# Interface review of a minibinder against RecX

The target is the regulatory protein RecX, from a marine sediment metagenome.

Target sequence: MTEFTVQWAAPKEASITRSDILNAYKRRMIDRAEASKLLEDMGEEYFHREFMLTAVDYKKGLEITEAKISGIRNLYKRRVYDINKTRDELLKLDLPAEEVDVLMEQWYFEIAAEVPKRWTTARTLGFIKDELITKERGIAELTALGYDPEHIGIYIKSIE

Starting binder sequence: SEEEFFERLKEFLDDIGFDEDEFDDLVDNASPELILVGGKKLIDYLEDMVDSGELDLEKNPEAFRVLMRMIEALLEKLLEFQSGRRRRQ

A model of the two together, with the target as the first chain:
Amino acid sequence: MTEFTVQWAAPKEASITRSDILNAYKRRMIDRAEASKLLEDMGEEYFHREFMLTAVDYKKGLEITEAKISGIRNLYKRRVYDINKTRDELLKLDLPAEEVDVLMEQWYFEIAAEVPKRWTTARTLGFIKDELITKERGIAELTALGYDPEHIGIYIKSIE
Amino acid sequence: SEEEFFERLKEFLDDIGFDEDEFDDLVDNASPELILVGGKKLIDYLEDMVDSGELDLEKNPEAFRVLMRMIEALLEKLLEFQSGRRRRQ
């Protein structure tokens, strides 16, 4: 047993809190036995320790499930997954078909509100100048960006 | 709805004699959204009751058993959703 020998030198010594232990357990920095022992050392009784650690397990399960749904959503919105693949992945999470339909309808509207990525005006003109695309393809890209034919004509002249 | 599911779960805490078969049927047929949202509401409710001292787990071993059984079943259901392999027991 070490006698207390340090005075004024420990005013900011951090105590491990219950929240610190539970967060460390949730992040797998310590295992369940270690977390329970640390909680016991803080005076927590057995049933309370078991409840707290099991509640953390549930909250971690929630975070993982939500992350999987969000990942499927991102792949669908980025067109990595088509409609059929997206539905299949959601059904693997054991979602009822009605809920899958609702999610996919919601994500369809989110995609419809997005603007497709297109080459910028400067890059399109550079591609024409460098003969990486035809003039006709460049005109189509500039038209899709919203330029009228007169402006496009002037742009094309500017790189000749 | 998630609120109705949560209220149903709370009823198992208040019932005389926890009916495991009825509880298991409720959880096994719950959608992932009901488990995610309704289960979270239950956990938050229980944490409030334990932290306030309204539920003393050490003095109520049967309440502890029921509470842990409910949380473990909800967690098992979440893990089934994550794996996509276990749809029923």

All structures and outcomes here are computed predictions, and none has been checked by experiment.

## The aromatic face around target Phe47, Phe51 and Tyr58

The first design changes binder glutamate 58 to methionine and phenylalanine 81 to tryptophan, and is expected to hurt binding badly. In the starting binder, loop residue Glu58 hydrogen-bonds to the backbone of target Phe47 and His48, despite the nearby negative charge of target Glu45. Binder Phe81, on helix 4, rests against target Asp94. The variant cannot be placed reliably, so neither swap can be singled out.

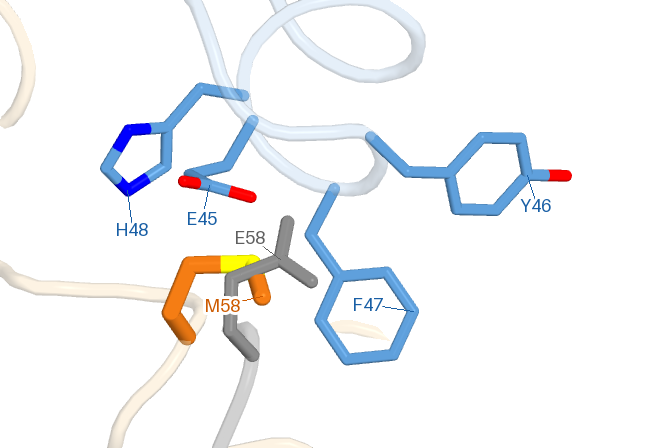
Binder glutamate 58 to methionine, with the old side chain in gray, the new one in orange, and target Glu45, Tyr46, Phe47 and His48 in blue. Dashes in these pictures mark polar contacts in a single prediction; only those that persist from model to model count as bonds in the text.

Swapping binder glycine 39 to tyrosine and leucine 67 to tryptophan is also expected to hurt severely. Gly39, on helix 3, only grazes target Tyr58, while Leu67, on helix 4, lies against target Phe51. Both swaps add bulk that may crowd the interface, though no dependable complex emerges to show this.

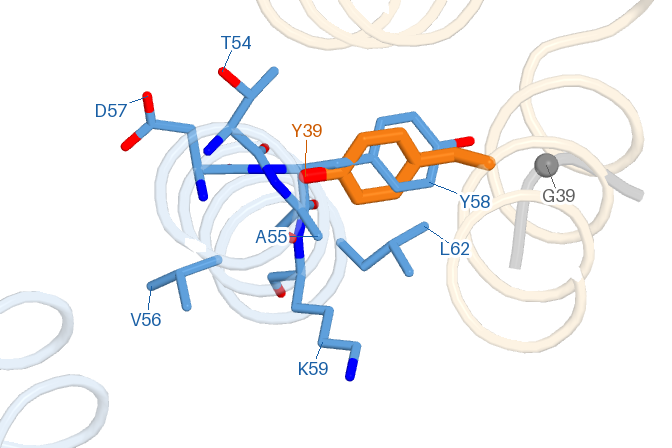
Binder glycine 39 to tyrosine, overlaid on the earlier pose near target Thr54, Tyr58 and Leu62.

The next design takes binder phenylalanine 64 to isoleucine and phenylalanine 81 to methionine, a pair expected to hurt greatly. Phe64 ordinarily meets target Phe47 and Glu50, and Phe81 meets target Asp94. Removing both rings may loosen helix 4 at separate points, but the variant's placement is too uncertain to tell. The starting sequence remains the working design.

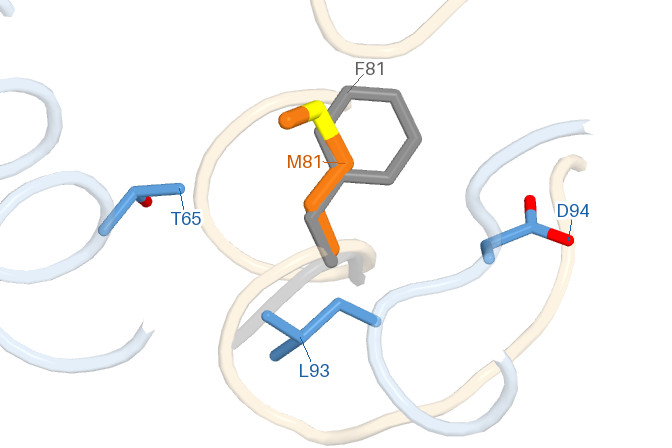
Binder phenylalanine 81 to methionine, overlaid on the earlier pose beside target Thr65, Leu93 and Asp94.

On its own, binder isoleucine 43 to valine is expected to help. Either side chain sits against target Tyr58 from helix 3, and the gains appear elsewhere. Binder Lys40 adds a backbone hydrogen bond to that tyrosine, binder Glu47 reaches target Ala55, and binder Leu78 reaches target Thr65. Trimming one carbon plausibly lets the helices settle closer. Val43 enters the working design.

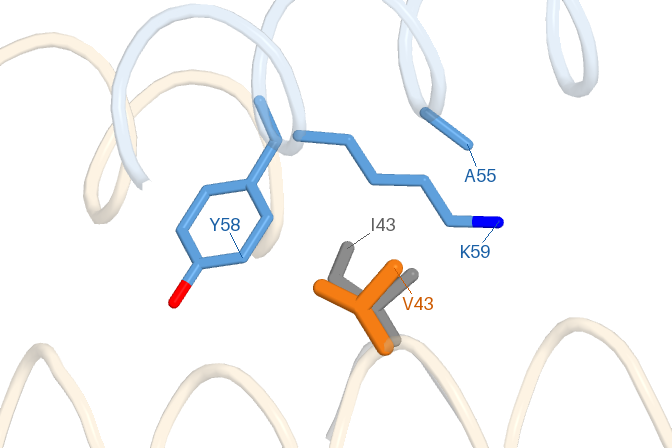
Binder isoleucine 43 to valine, with target Ala55, Tyr58 and Lys59.

Changing binder glutamate 47 to threonine and leucine 57 to proline is expected to hurt heavily. Glu47, on helix 3, touches target Phe51 and Ala55 and forms a salt bridge with target Lys59. Loop residue Leu57 covers target Phe47 and Phe51. Threonine may be too short for the bridge, and proline may distort the loop, but the variant has no trustworthy pose to confirm either idea.

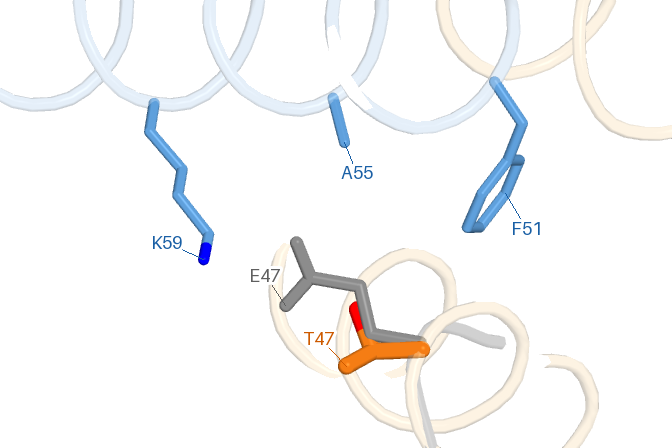
Binder glutamate 47 to threonine, overlaid on the earlier pose with target Phe51, Ala55 and Lys59.

## Helix 3 beside target Leu95 and Lys59

Together, binder proline 32 to leucine and glutamate 33 to threonine are expected to help. At the start of helix 3, Pro32 contacts only target Leu95. Leu32 keeps that contact, adds target Thr65 and makes a backbone hydrogen bond to target Glu99. Binder Glu33 lies against target Leu103, whereas Thr33 just brushes target Glu99, and binder Leu75 loses touch with target Tyr58. Leucine's reach and its backbone NH, which proline lacks, could explain the gain, although the swap is never tested alone. Both are carried forward.

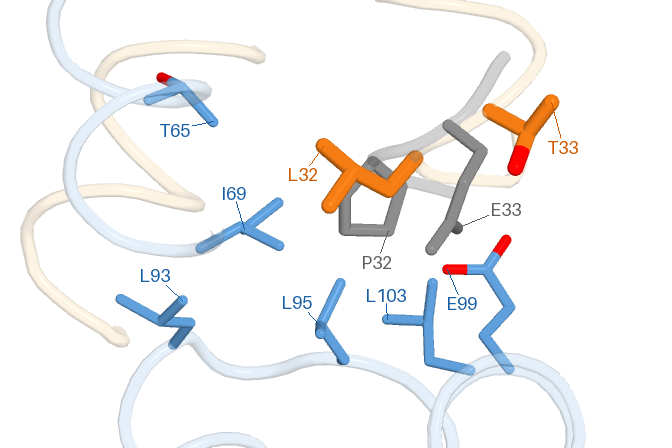
Binder proline 32 to leucine and glutamate 33 to threonine, near target Thr65, Leu95, Glu99 and Leu103.

A lone swap of binder glutamate 47 to asparagine is expected to hurt. Asn47 still meets target Phe51 but gives up target Ala55 and the salt bridge to target Lys59. Binder Asp44 pairs with that lysine instead, while binder Lys40 loses its hydrogen bond to target Tyr58 and binder Arg86 its bridge to target Asp94. Glutamate's length and charge seem hard to replace, and it stays.

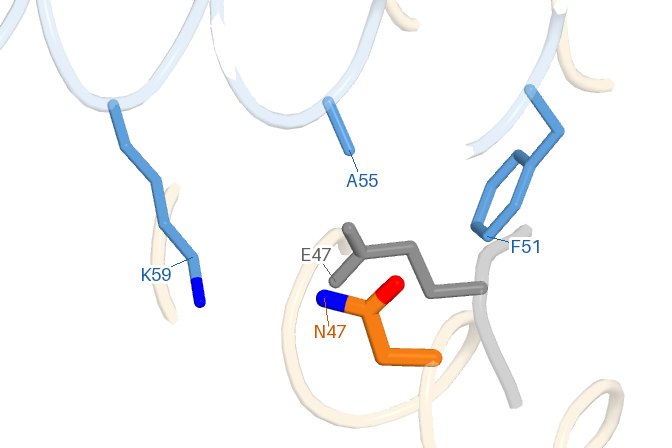
Binder glutamate 47 to asparagine, facing target Phe51, Ala55 and Lys59.

## The surface around target Leu62 and the binder's tail

The design with binder leucine 78 to threonine and glycine 84 to tyrosine is expected to hurt a great deal. From helix 4, Leu78 spans target Tyr58, Gly61, Leu62 and Thr65. Thr78 retains only the Gly61 packing, plus a backbone hydrogen bond to Thr65. In the binder's tail, Gly84 skims target Lys92 through Asp94, Tyr84 finds no lasting partner, and Arg86 loses its salt bridge. Reduced nonpolar coverage is a likely cause, though the tail swap may contribute.

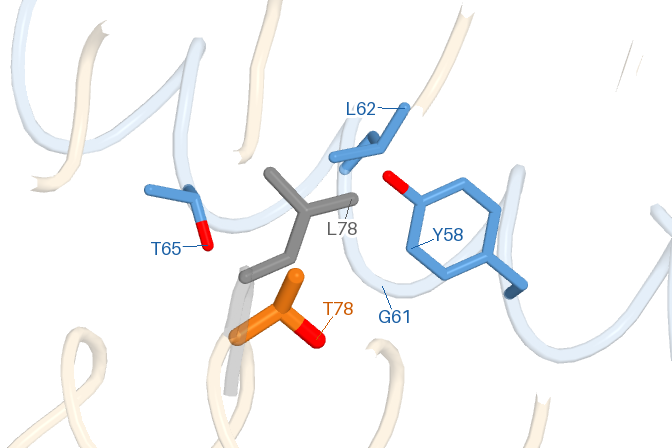
Binder leucine 78 to threonine, against target Tyr58, Gly61, Leu62 and Thr65.

Binder glutamine 89 to arginine is expected to make little difference. Neither residue holds a stable contact with the target from the tip of the tail, so the added charge appears to have nothing to pair with. The working design keeps Gln89.

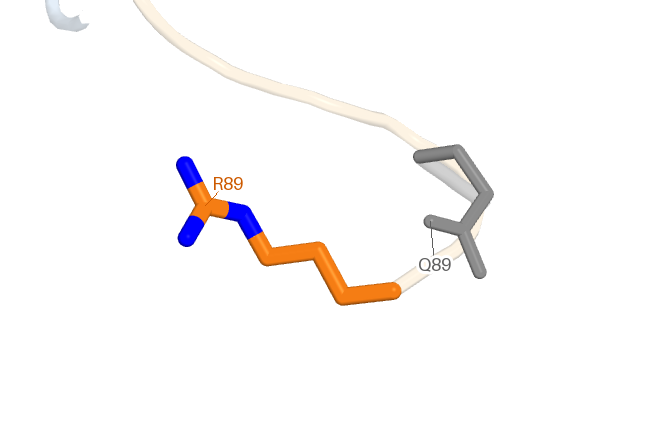
Binder glutamine 89 to arginine, with the old binder overlaid on the new pose and no target residue near enough to draw.

Pairing binder leucine 36 to arginine with glycine 84 to asparagine is expected neither to help nor to hurt. On helix 3, Arg36 preserves leucine's contacts with target Leu62 and Thr65. It also reaches target Ile69, forms a salt bridge with target Glu66 and makes a backbone hydrogen bond to target Tyr58. Binder Asn84, like glycine, hardly engages the target. The richer contacts do not explain the flat result, and neither swap is kept.

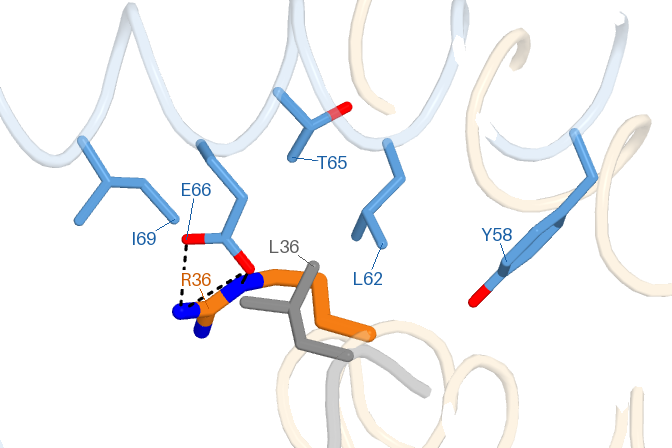
Binder leucine 36 to arginine, among target Tyr58, Leu62, Thr65, Glu66 and Ile69.

Taking binder lysine 40 to arginine and leucine 78 to glutamine is expected to hurt sharply. Arg40 stays against target Leu62 but lacks the backbone hydrogen bond to target Tyr58. Gln78 hydrogen-bonds to the backbone of target Tyr58 and Leu62, yet its packing shrinks to target Gly61 and Leu62. As with threonine, polar bonds seem a poor substitute for leucine's nonpolar surface, although neither design isolates position 78.

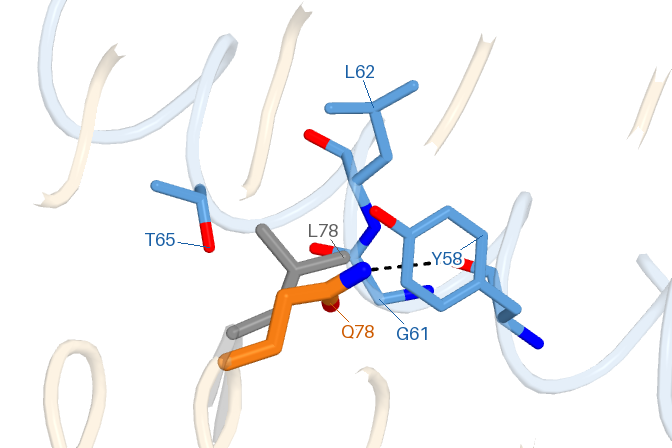
Binder leucine 78 to glutamine, beside target Tyr58, Gly61, Leu62 and Thr65.

Two new rings, from binder threonine 33 to tyrosine and glycine 39 to tyrosine, are expected to hurt severely. Thr33 and Gly39 make only glancing contact with target Glu99 and Tyr58, respectively. Like the earlier Tyr39 design, this one yields no credible bound arrangement. That suggests binder position 39 has little room, though another swap accompanies it each time.

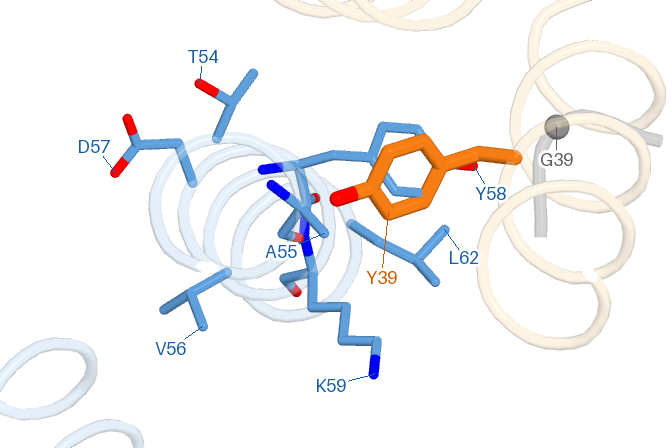
Binder glycine 39 to tyrosine, superimposed on the earlier pose alongside target Ala55, Tyr58, Lys59 and Leu62.

## The edges at target Asp94 and Phe47

Changing binder threonine 33 to glutamate and lysine 77 to arginine is expected to help. The restored Glu33, like threonine, only grazes target Glu99. On helix 4, Lys77 has no persistent partner, whereas Arg77 forms a salt bridge with target Asp94. A backbone hydrogen bond to target Tyr58 shifts from binder Ile35 to Gly39, binder Ile71 gains contact with that tyrosine, and binder Ser31 loses its hydrogen bond to target Glu99. The new bridge is a plausible but unproven source of the gain. Both swaps join the working design.

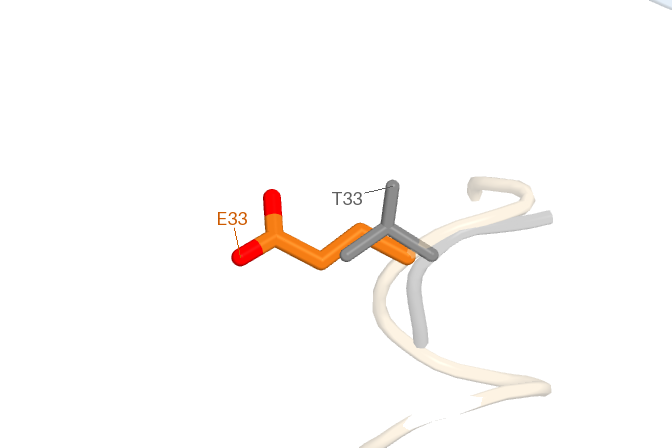
Binder threonine 33 to glutamate, with no target residue close enough to show.

Binder glutamate 58 to tyrosine, combined with serine 83 to glutamine, is expected to hurt. The new tyrosine removes the like-charge pairing with target Glu45 and still lies against that residue and target Phe47. Its hydrogen bonds, however, go to the target backbone at Tyr46 and Phe47 instead of Phe47 and His48. At the end of helix 4, Gln83 loses serine's faint contact with target Lys92. Glutamate's bonding pattern may be worth its repulsion, but the two swaps cannot be separated.

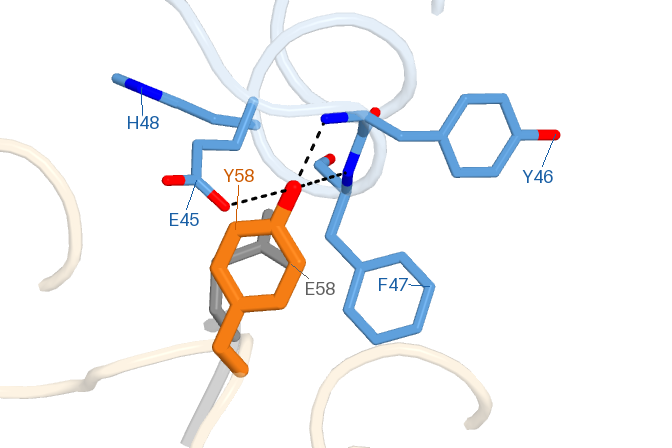
Binder glutamate 58 to tyrosine, next to target Glu45, Tyr46, Phe47 and His48.

Shortening binder leucine 46 to glycine and leucine 57 to valine is expected to hurt greatly. Both leucines press against target Phe51. Gly46 scarcely reaches it, and Val57 leaves it, contacting target Phe47 and His48. Binder Gly39 and Lys40 also lose their backbone hydrogen bonds to target Tyr58, though binder Ile35 regains one. Uncovering Phe51 probably matters, and glycine may also destabilize helix 3. Neither swap is adopted.

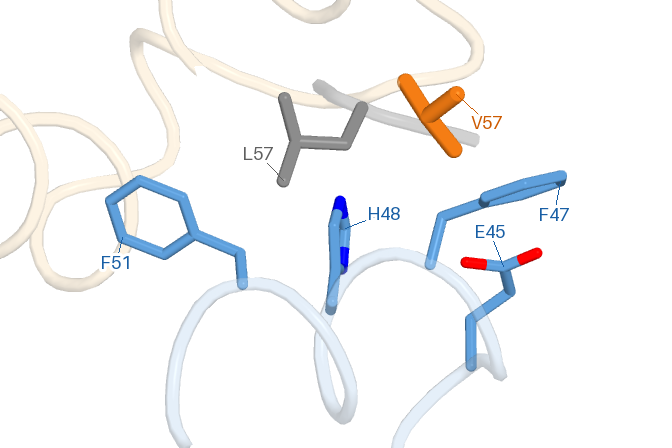
Binder leucine 57 to valine, with target Glu45, Phe47, His48 and Phe51.

## The interface as a whole

The best design is the one that introduces Arg77. It differs from the start by proline 32 to leucine, isoleucine 43 to valine and lysine 77 to arginine, with position 33 back at glutamate. Its interface is modelled with confidence, and it is predicted to bind far better than the starting design.

Final binder sequence: SEEEFFERLKEFLDDIGFDEDEFDDLVDNASLELILVGGKKLVDYLEDMVDSGELDLEKNPEAFRVLMRMIEALLERLLEFQSGRRRRQ

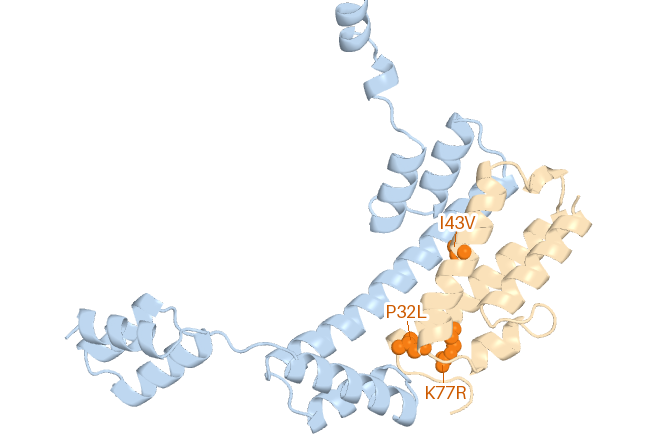
The whole final complex, with the target in pale blue, the binder in pale orange, and the changed side chains Leu32, Val43 and Arg77 as orange spheres.

The predictions favor a binder that covers the target's aromatic residues with nonpolar side chains. Binder Leu46, Val50, Leu57, Leu67, Met68 and Ile71 surround target Phe51, while binder Leu57 and Phe64 cover target Phe47. Around target Tyr58 and Leu62, fit seems to count for more than bulk: valine is preferred to isoleucine at binder position 43, alongside glycine at 39 and leucine at 78. Binder Leu32 extends the nonpolar surface to target Ile69 and Leu95.

Among polar contacts, the predictions favor a long acidic side chain at binder position 47 for target Lys59. With less certainty, they favor arginine at 77 for target Asp94 and glutamate at 58 for the target backbone at Phe47 and His48. Swaps in the tail show no predicted benefit. The changes to avoid, all inferred from paired swaps, are a large ring at binder position 39, a polar residue at 78, smaller residues at 46 and 57, and replacement of the phenylalanines at 64 and 81.